# Fitting an antibody to an acyl carrier protein

A surface that mixes carboxylates with exposed hydrocarbon poses a chemical problem: burying the hydrocarbon is favorable, but stripping water from nearby charges is costly unless they find new partners. An antibody Fv faced such a site, largely helical, on an acyl carrier protein from unclassified Elusimicrobiota. All structures and outcomes here were computed, and none was measured.

Target: MTREEIVEEVNKILAEQFELDPAGLKEPGTKLQEELGLDSLDAVDIVVTMEKKFGCRIQEAEAREIRTLNQLYDCINKLKNP

Starting antibody: VH: QVQLQQSGAELVKPGASVKLSCTPSGFTSKIIGIQWVKQRPEQGLEWIGRISLLRGTIKYDPKFQGKATITADTSSNTAYLQLSSLTSEDTAVYYCASPDEKSFFVTAFAYWGQGTTVTVSS VL: DIEMTQSPSSLGVSVGEKVTMSCKSSQNLQGLSPYLKILAWYQQKPGQSPKLLIYWASTRYSGVPDRFTGTGSGTDFTLTISSVKAEDLAVYYCQQAYGSRITFGAGTKLELK

Modelled complex:
Amino acid sequence: MTREEIVEEVNKILAEQFELDPAGLKEPGTKLQEELGLDSLDAVDIVVTMEKKFGCRIQEAEAREIRTLNQLYDCINKLKNP
Amino acid sequence: QVQLQQSGAELVKPGASVKLSCTPSGFTSKIIGIQWVKQRPEQGLEWIGRISLLRGTIKYDPKFQGKATITADTSSNTAYLQLSSLTSEDTAVYYCASPDEKSFFVTAFAYWGQGTTVTVSS
Amino acid sequence: DIEMTQSPSSLGVSVGEKVTMSCKSSQNLQGLSPYLKILAWYQQKPGQSPKLLIYWASTRYSGVPDRFTGTGSGTDFTLTISSVKAEDLAVYYCQQAYGSRITFGAGTKLELK
Repeated sequence: MTREEIVEEVNKILAEQFELDPAGLKEPGTKLQEELGLDSLDAVDIVVTMEKKFGCRIQEAEAREIRTLNQLYDCINKLKNP
Repeated sequence: QVQLQQSGAELVKPGASVKLSCTPSGFTSKIIGIQWVKQRPEQGLEWIGRISLLRGTIKYDPKFQGKATITADTSSNTAYLQLSSLTSEDTAVYYCASPDEKSFFVTAFAYWGQGTTVTVSS
Repeated sequence: DIEMTQSPSSLGVSVGEKVTMSCKSSQNLQGLSPYLKILAWYQQKPGQSPKLLIYWASTRYSGVPDRFTGTGSGTDFTLTISSVKAEDLAVYYCQQAYGSRITFGAGTKLELK
């Protein structure tokens, strides 16, 4: 998958699953907690959903570092395109 | 000192409702979510639900659907737990709790209120 | 629905003994996301609020003594106290987050022989 395809699919999932405004997902530097209001419980759901969608396994150490949309995209891209 | 300050003990009759409060104080970073936990005498901890203070979204454990109503007042930064149609099964200590939001995946509750005892007696 | 099974329900110990207690998730991790170690341990003394000890299965929270060690992954997790002190007598709860739900175990009571 290309990175652009990953971004598109991730943003679609976030908007649908968490009822987020797609306009708020345009900036890659957007912070998941402070700006989108996704808390640590939502984070677990995000990981489970992303693993199912992309057929990947997100390790705890990788998940710990995710704060922004771009970091989420980077994590999935690395796992899909090693 | 960082703390979650809870409202005082409640003695209530069966069939009534009660509204408990939880107010963060002393925090340097924004509290994103407030959790509610029930502990009956001689029993363990039961998660009731949480509210995201920024989004206003609420999740409940299915066991508490219809029993508990979680709300918040963003101007006072206070979360509320309302319990309706009280029975003896609702006699418990009710805690509010919050993760340390320094990491996205810290779902463990670093901060706990002192607990509010609710006693339902006829 | 996820259940957390703690064992034993109670445990008698002497000061200075090594103690282990178990927390097991009912969720079958074959084919699920078993690599998320989103498990916490709490200590609760009588009349007190729970106190966070361990998060992410093995990370000690700030100020927690190093005699407390969390291990495990998947469905099987263990809390170890390497040398019990009298102040460690409490009920210990595990907690897991999965599917936008928080689940606690029923607790392990640690008491003096």

Numbering runs sequentially along each chain. Antibody residues are labelled heavy or light, and all others belong to the target. Each variant was compared with its parent, the best design so far, and its mutations were kept only if it ranked higher.

## 1. Light I102Y

Light I102, in CDR-L3, rested against target L41. With tyrosine there, the variant ranked higher and became the parent. The ring met the same leucine and may have covered it better in this setting, though the contacts did not explain the gain.

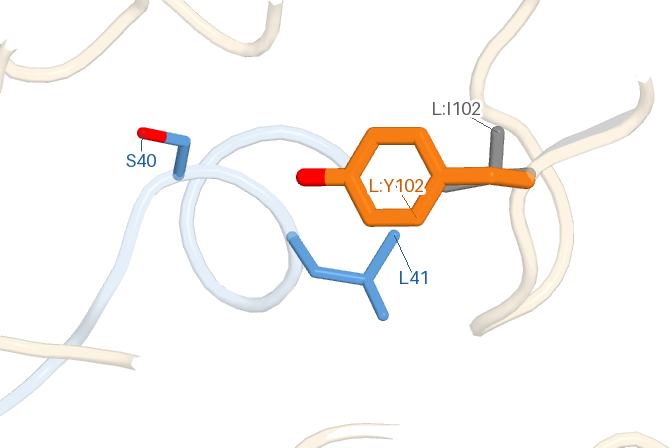
Light I102Y beside S40 and L41, with the old side chain gray, the new one orange and target residues blue. These views use one predicted model apiece and draw its polar contacts as dashes; some don't hold up in repeat predictions, and the text doesn't count them.

## 2. Heavy I32P, heavy P99R and light P34G

Heavy I32 lay against Q33 and D39, heavy P99 grazed S40, and light P34 had no consistent partner. The trio ranked higher and was carried forward.

Heavy P32 kept both neighbors, heavy R99 hydrogen-bonded to Q33 and leaned on S40, and the light G34 backbone bonded to E51. Heavy F104 also gained a backbone hydrogen bond with I66. Replacing proline frees a backbone NH and relaxes a loop, which may have helped, but no single mutation could be credited.

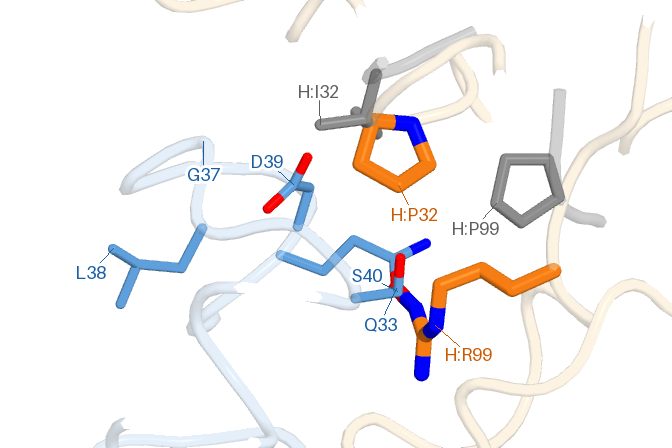
Heavy I32P and P99R near target Q33, D39 and S40.

## 3. Heavy P32G and light Y55W

Heavy P32 contacted Q33 and D39, while the framework residue light Y55 just reached R64. This variant ranked lower. The tryptophan settled against E60 and R64, but the glycine only skimmed the target, and CDR-L1 lost contacts with E51, R57 and Q59. Those losses perhaps outweighed the new packing.

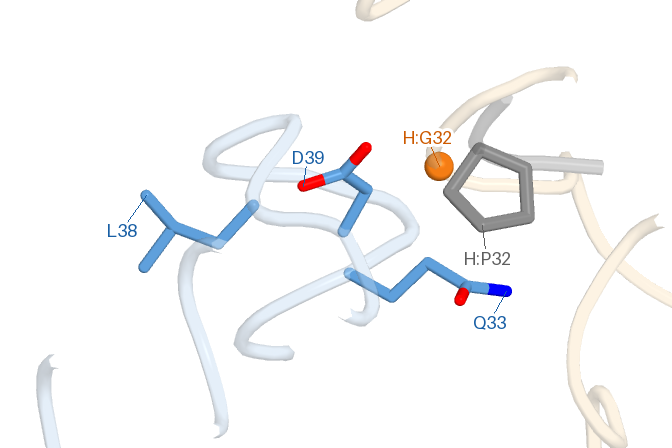
Heavy P32G beside target Q33, L38 and D39.

## 4. Light L36I

Light L36, in CDR-L1, sat against I58, E60 and A63. Its isomer ranked lower. Isoleucine retained I58 and A63 but not E60, and heavy K102 lost its backbone bond to R67. Branching nearer the backbone may have shifted the fit of this particular parent.

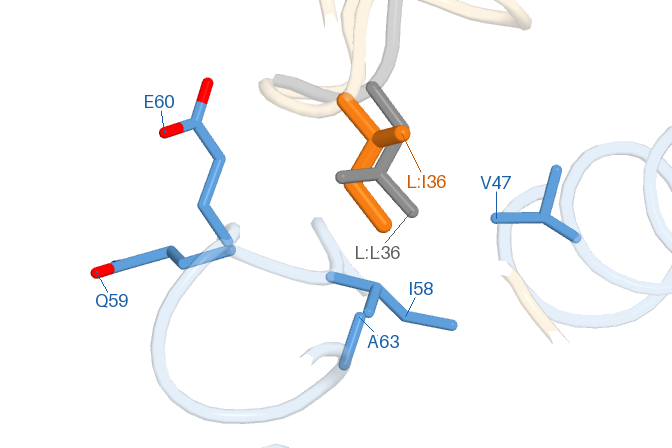
Light L36I among target I58, E60 and A63.

## 5. Light L36D and light I38S

Light L36 still met I58, E60 and A63, and light I38 touched V44. The double mutation ranked lower. Serine stayed against V44, but aspartate left the leucine's patch and merely brushed R57. A carboxylate probably suited neither the hydrocarbon nor E60, although its effect was not isolated.

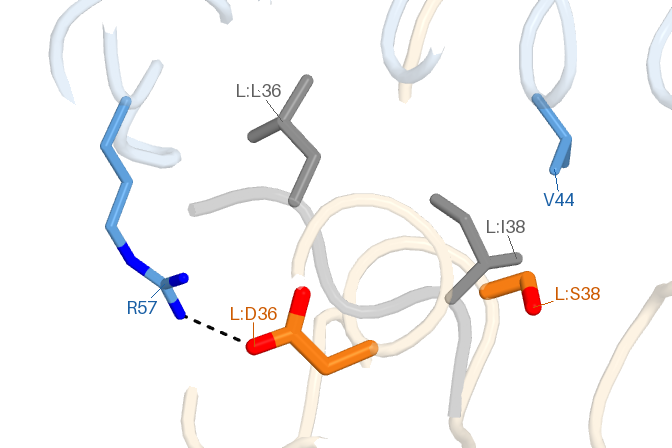
Light L36D and I38S near target V44 and R57, with the old binder overlaid on the new pose.

## 6. Heavy S103G

Heavy S103, in CDR-H3, hydrogen-bonded to the backbone of R64. Glycine ranked lower. Lacking a hydroxyl, it made only glancing contacts with R64, I66 and R67, and packing elsewhere on V44 and V48 was lost. In this parent, the serine may have helped hold the wider interface in register.

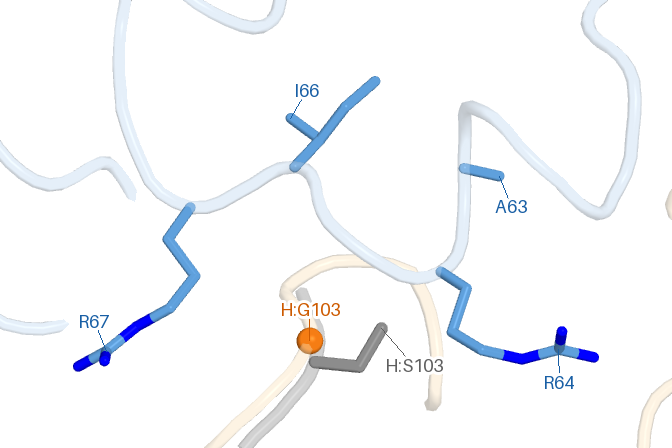
Heavy S103G beside target R64, I66 and R67.

## 7. Heavy R55W

Heavy R55, in CDR-H2, formed a salt bridge with D42, bonded to the F18 backbone and touched G37. The tryptophan variant ranked lower. Its ring lay along E35, L36 and G37 without replacing either polar link, and heavy R50 also lost its bridge to D42. Depriving that carboxylate of both arginines was the likely cost.

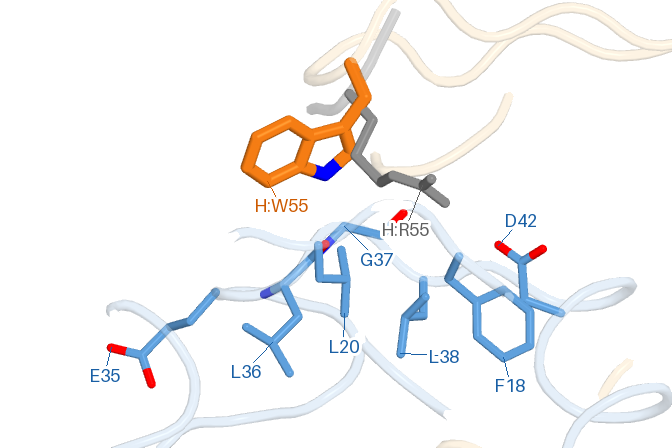
Heavy R55W with target F18, E35, G37 and D42.

## 8. Heavy S103G and light Y102I

Heavy S103 bonded to the R64 backbone, while light Y102 covered L41 and, in this parent, bonded to S40. Together the mutations ranked higher, and both were kept.

Both hydrogen bonds disappeared, the restored isoleucine met L41, and heavy K59 joined it there. The same glycine had ranked lower alone in variant 6, so isoleucine made the difference here, despite tyrosine's advantage in variant 1. The positions appeared coupled, for reasons the contacts left unclear.

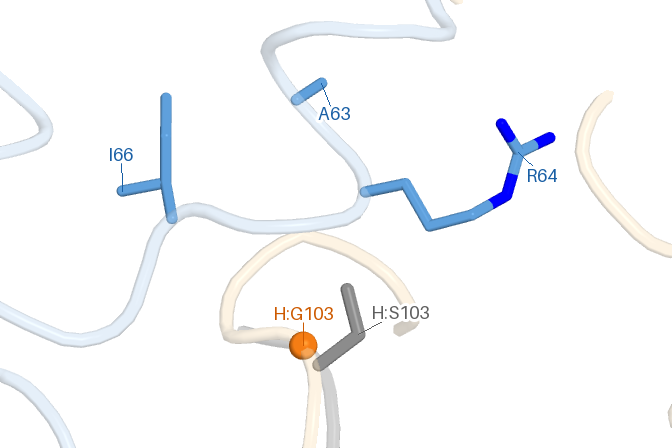
Heavy S103G near target A63, R64 and I66.

## 9. Heavy F104W

Heavy F104 nestled among L32, Q33, L38, A43 and I46, its backbone bonded to that of I66. Tryptophan ranked far lower. It found hydrogen bonds to the L38 and D39 backbones but lost the I66 bond, while heavy Q35 and heavy W47 let go of S40 and L41, respectively. The larger ring probably could not fit without displacing its surroundings.

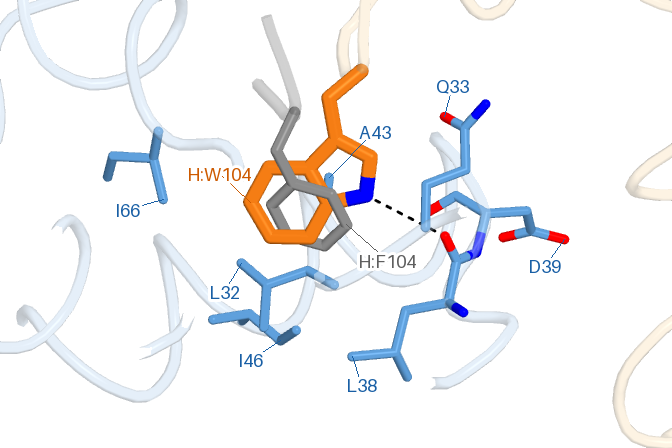
Heavy F104W among target L32, L38, A43, I46 and I66.

## 10. Heavy R50Y, light S33R and light W56Y

Heavy R50 formed salt bridges with D39 and D42, light S33 bonded to E51, and light W56 covered E60, A63 and R64. The combination ranked far lower. Heavy Y50 offered D39 only a neutral hydrogen bond and packing, light R33 lay on V47, and light Y56 retained just R64. Lost charge pairing and reduced aromatic coverage were both plausible causes.

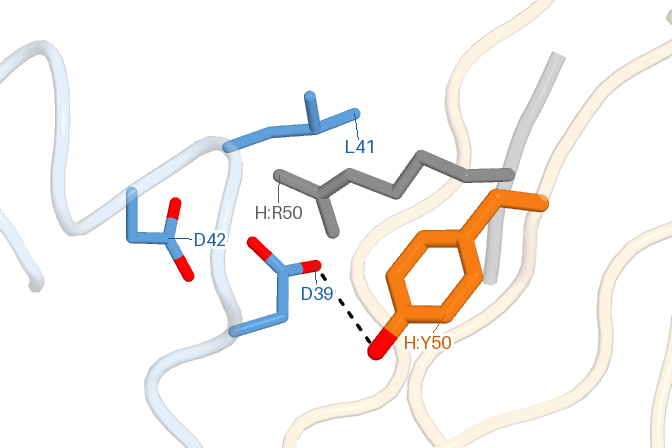
Heavy R50Y beside target D39, L41 and D42.

## 11. Heavy G103I, light L32Y and light I38V

Heavy G103 skimmed R64, I66 and R67, light L32 grazed V48, and light I38 pressed on V44. This variant ranked far below the parent. The tyrosine reached K52, but the isoleucine scarcely met R64 and the shorter valine loosened its contact with V44. A new peripheral contact may have been poor compensation for looser central packing.

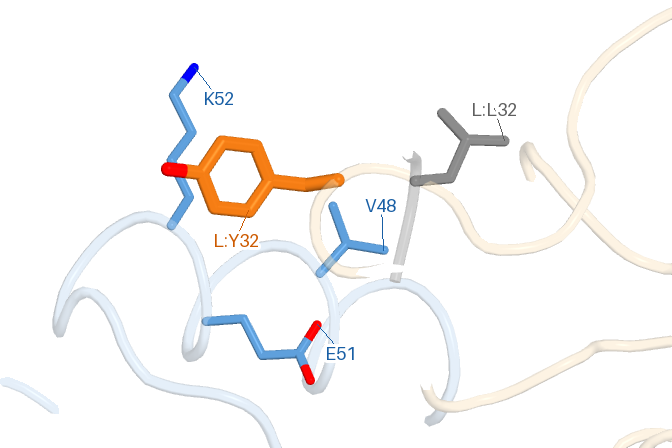
Light L32Y near target V48, E51 and K52.

## 12. Heavy R99T and heavy G103W

Heavy R99 bonded to Q33 and lay against S40, while heavy G103 hovered by R64, I66 and R67. The pair ranked far lower. Threonine hardly reached S40, and although the tryptophan's backbone bonded to Q33, heavy Q35 lost its bond to S40. Removing the arginine's reach, adding bulk, or both may have rearranged CDR-H3.

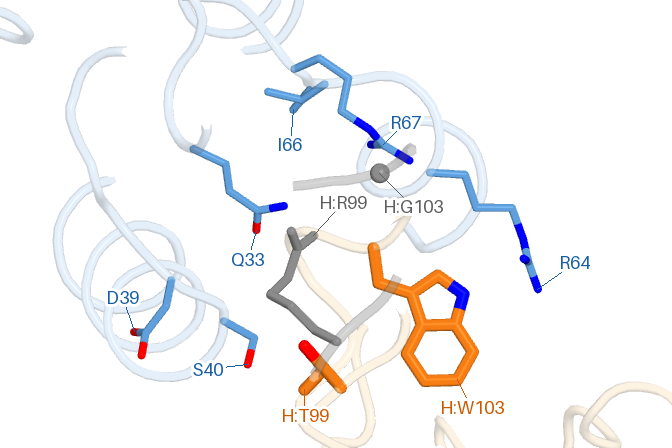
Heavy R99T and G103W with target Q33, S40 and R64.

## 13. Light L32I and light Y55D

Light L32 and light Y55 made only marginal contact, with V48 and R64 respectively. Their replacements ranked far lower. Neither held a steady contact, the light G34 bond to E51 vanished, and heavy T107 left V44. The original residues may have supported neighboring loops, or the new aspartate may have been repelled by the acidic target.

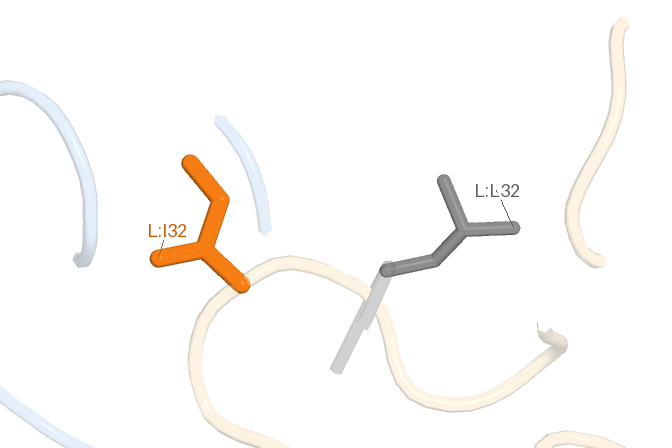
Light L32I, with the old binder overlaid on the new pose and no target residue near enough to draw.

## 14. Heavy P32A and light L36I

Heavy P32 now touched Q33 and G37, and light L36 touched E60 and A63. The variant ranked higher and became the parent.

Alanine added D39, isoleucine met V47, I58 and A63, and the heavy E101 backbone gained a bond to R67. The isoleucine's more nonpolar surroundings may have helped. However, it had ranked lower alone in an earlier parent, so any benefit probably depended on context.

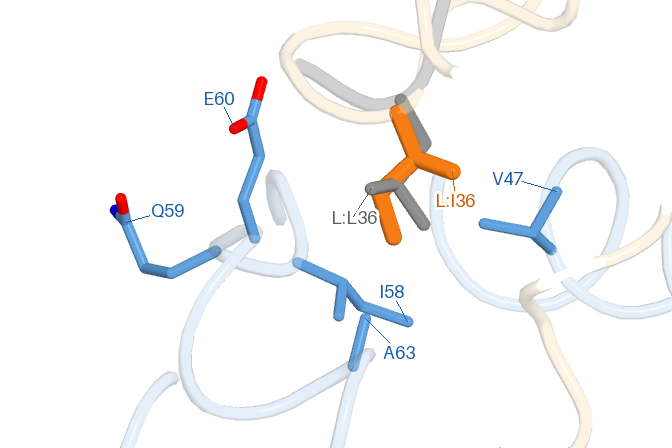
Light L36I among target V47, I58, E60 and A63.

## 15. Heavy S52D

Heavy S52, in CDR-H2, hydrogen-bonded to the G37 backbone. Aspartate ranked far lower. It touched G37 without bonding, and the heavy R50 bridge to D42 broke. A carboxylate cannot donate a hydrogen bond as serine can, and its charge was probably unwelcome near D39 and D42.

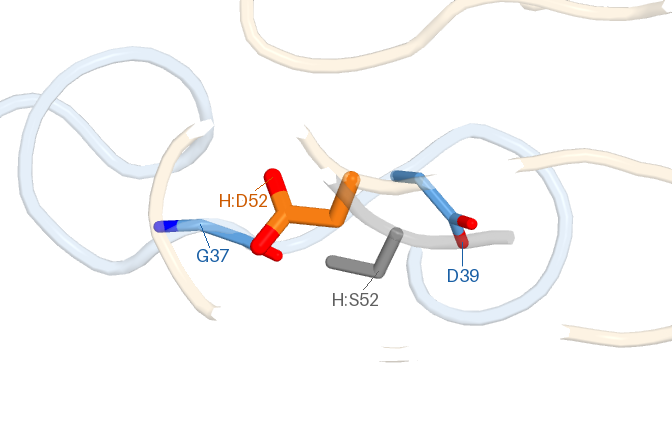
Heavy S52D beside target G37 and D39.

## 16. Light S33D and light Y98P

Light S33 rested on V47, and light Y98, in CDR-L3, spanned V44 and V48. This pair ranked far below the parent. Aspartate only brushed R57, proline only brushed V44, and light G34 lost its bond to E51. Uncovering the valines and adding charge near E51 could each have contributed.

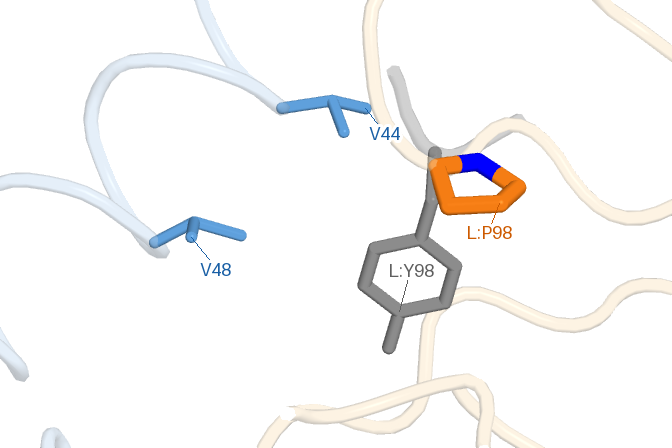
Light Y98P near target V44 and V48.

## 17. Light A97V

Light A97 sat just within reach of L41 and V44. Valine ranked far lower. It made firmer contact with V44, but heavy T107 lost that same partner, and the bonds from heavy Q35 to S40 and light G34 to E51 disappeared. The extra methyl groups likely crowded a snug junction between the chains.

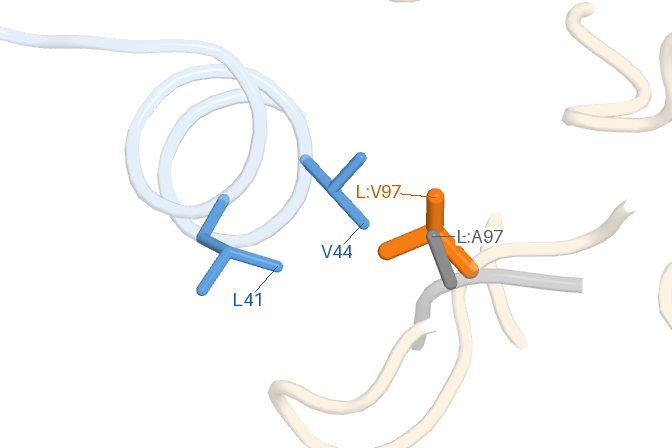
Light A97V beside target L41 and V44.

## The resulting design

Variant 14 was the best overall. It ranked far higher than the starting antibody and had a confidently predicted interface. Its net mutations were heavy I32A, P99R and S103G, and light P34G and L36I.

Final antibody: VH: QVQLQQSGAELVKPGASVKLSCTPSGFTSKIAGIQWVKQRPEQGLEWIGRISLLRGTIKYDPKFQGKATITADTSSNTAYLQLSSLTSEDTAVYYCASRDEKGFFVTAFAYWGQGTTVTVSS VL: DIEMTQSPSSLGVSVGEKVTMSCKSSQNLQGLSGYIKILAWYQQKPGQSPKLLIYWASTRYSGVPDRFTGTGSGTDFTLTISSVKAEDLAVYYCQQAYGSRITFGAGTKLELK

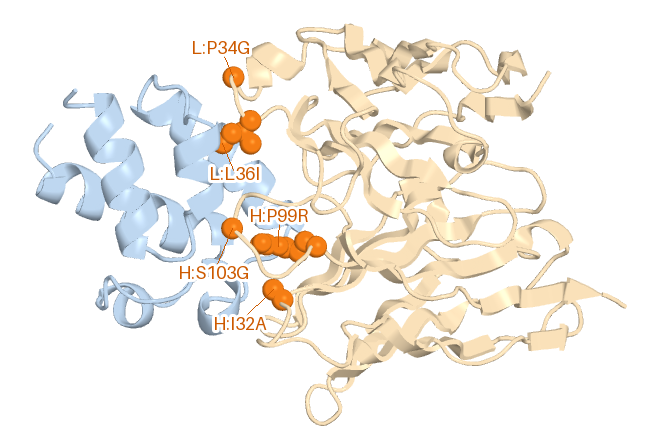
The final complex, with the target pale blue, the binder pale orange and side chains that differ from the start as orange spheres.

## What this target wants

The predictions favored arginines at heavy 50 and 55 facing the acidic D39 and D42 patch, a small hydrogen-bond donor at heavy 52, and arginine at heavy 99 reaching Q33. Heavy F104 and F105 supplied the nonpolar center around A43 and I46, with phenylalanine preferred to tryptophan at heavy 104.

The favored light chain covered L41, V44, V47 and V48 with nonpolar or aromatic side chains at light 36, 38, 98 and 102, while light G34 offered its backbone to E51. Choices at heavy 32 and 103 and light 36 and 102 were best judged in combination.

The models disfavored extra bulk at light 97, loss of the arginine salt bridges, and every variant that introduced an aspartate or put a large residue at heavy 103.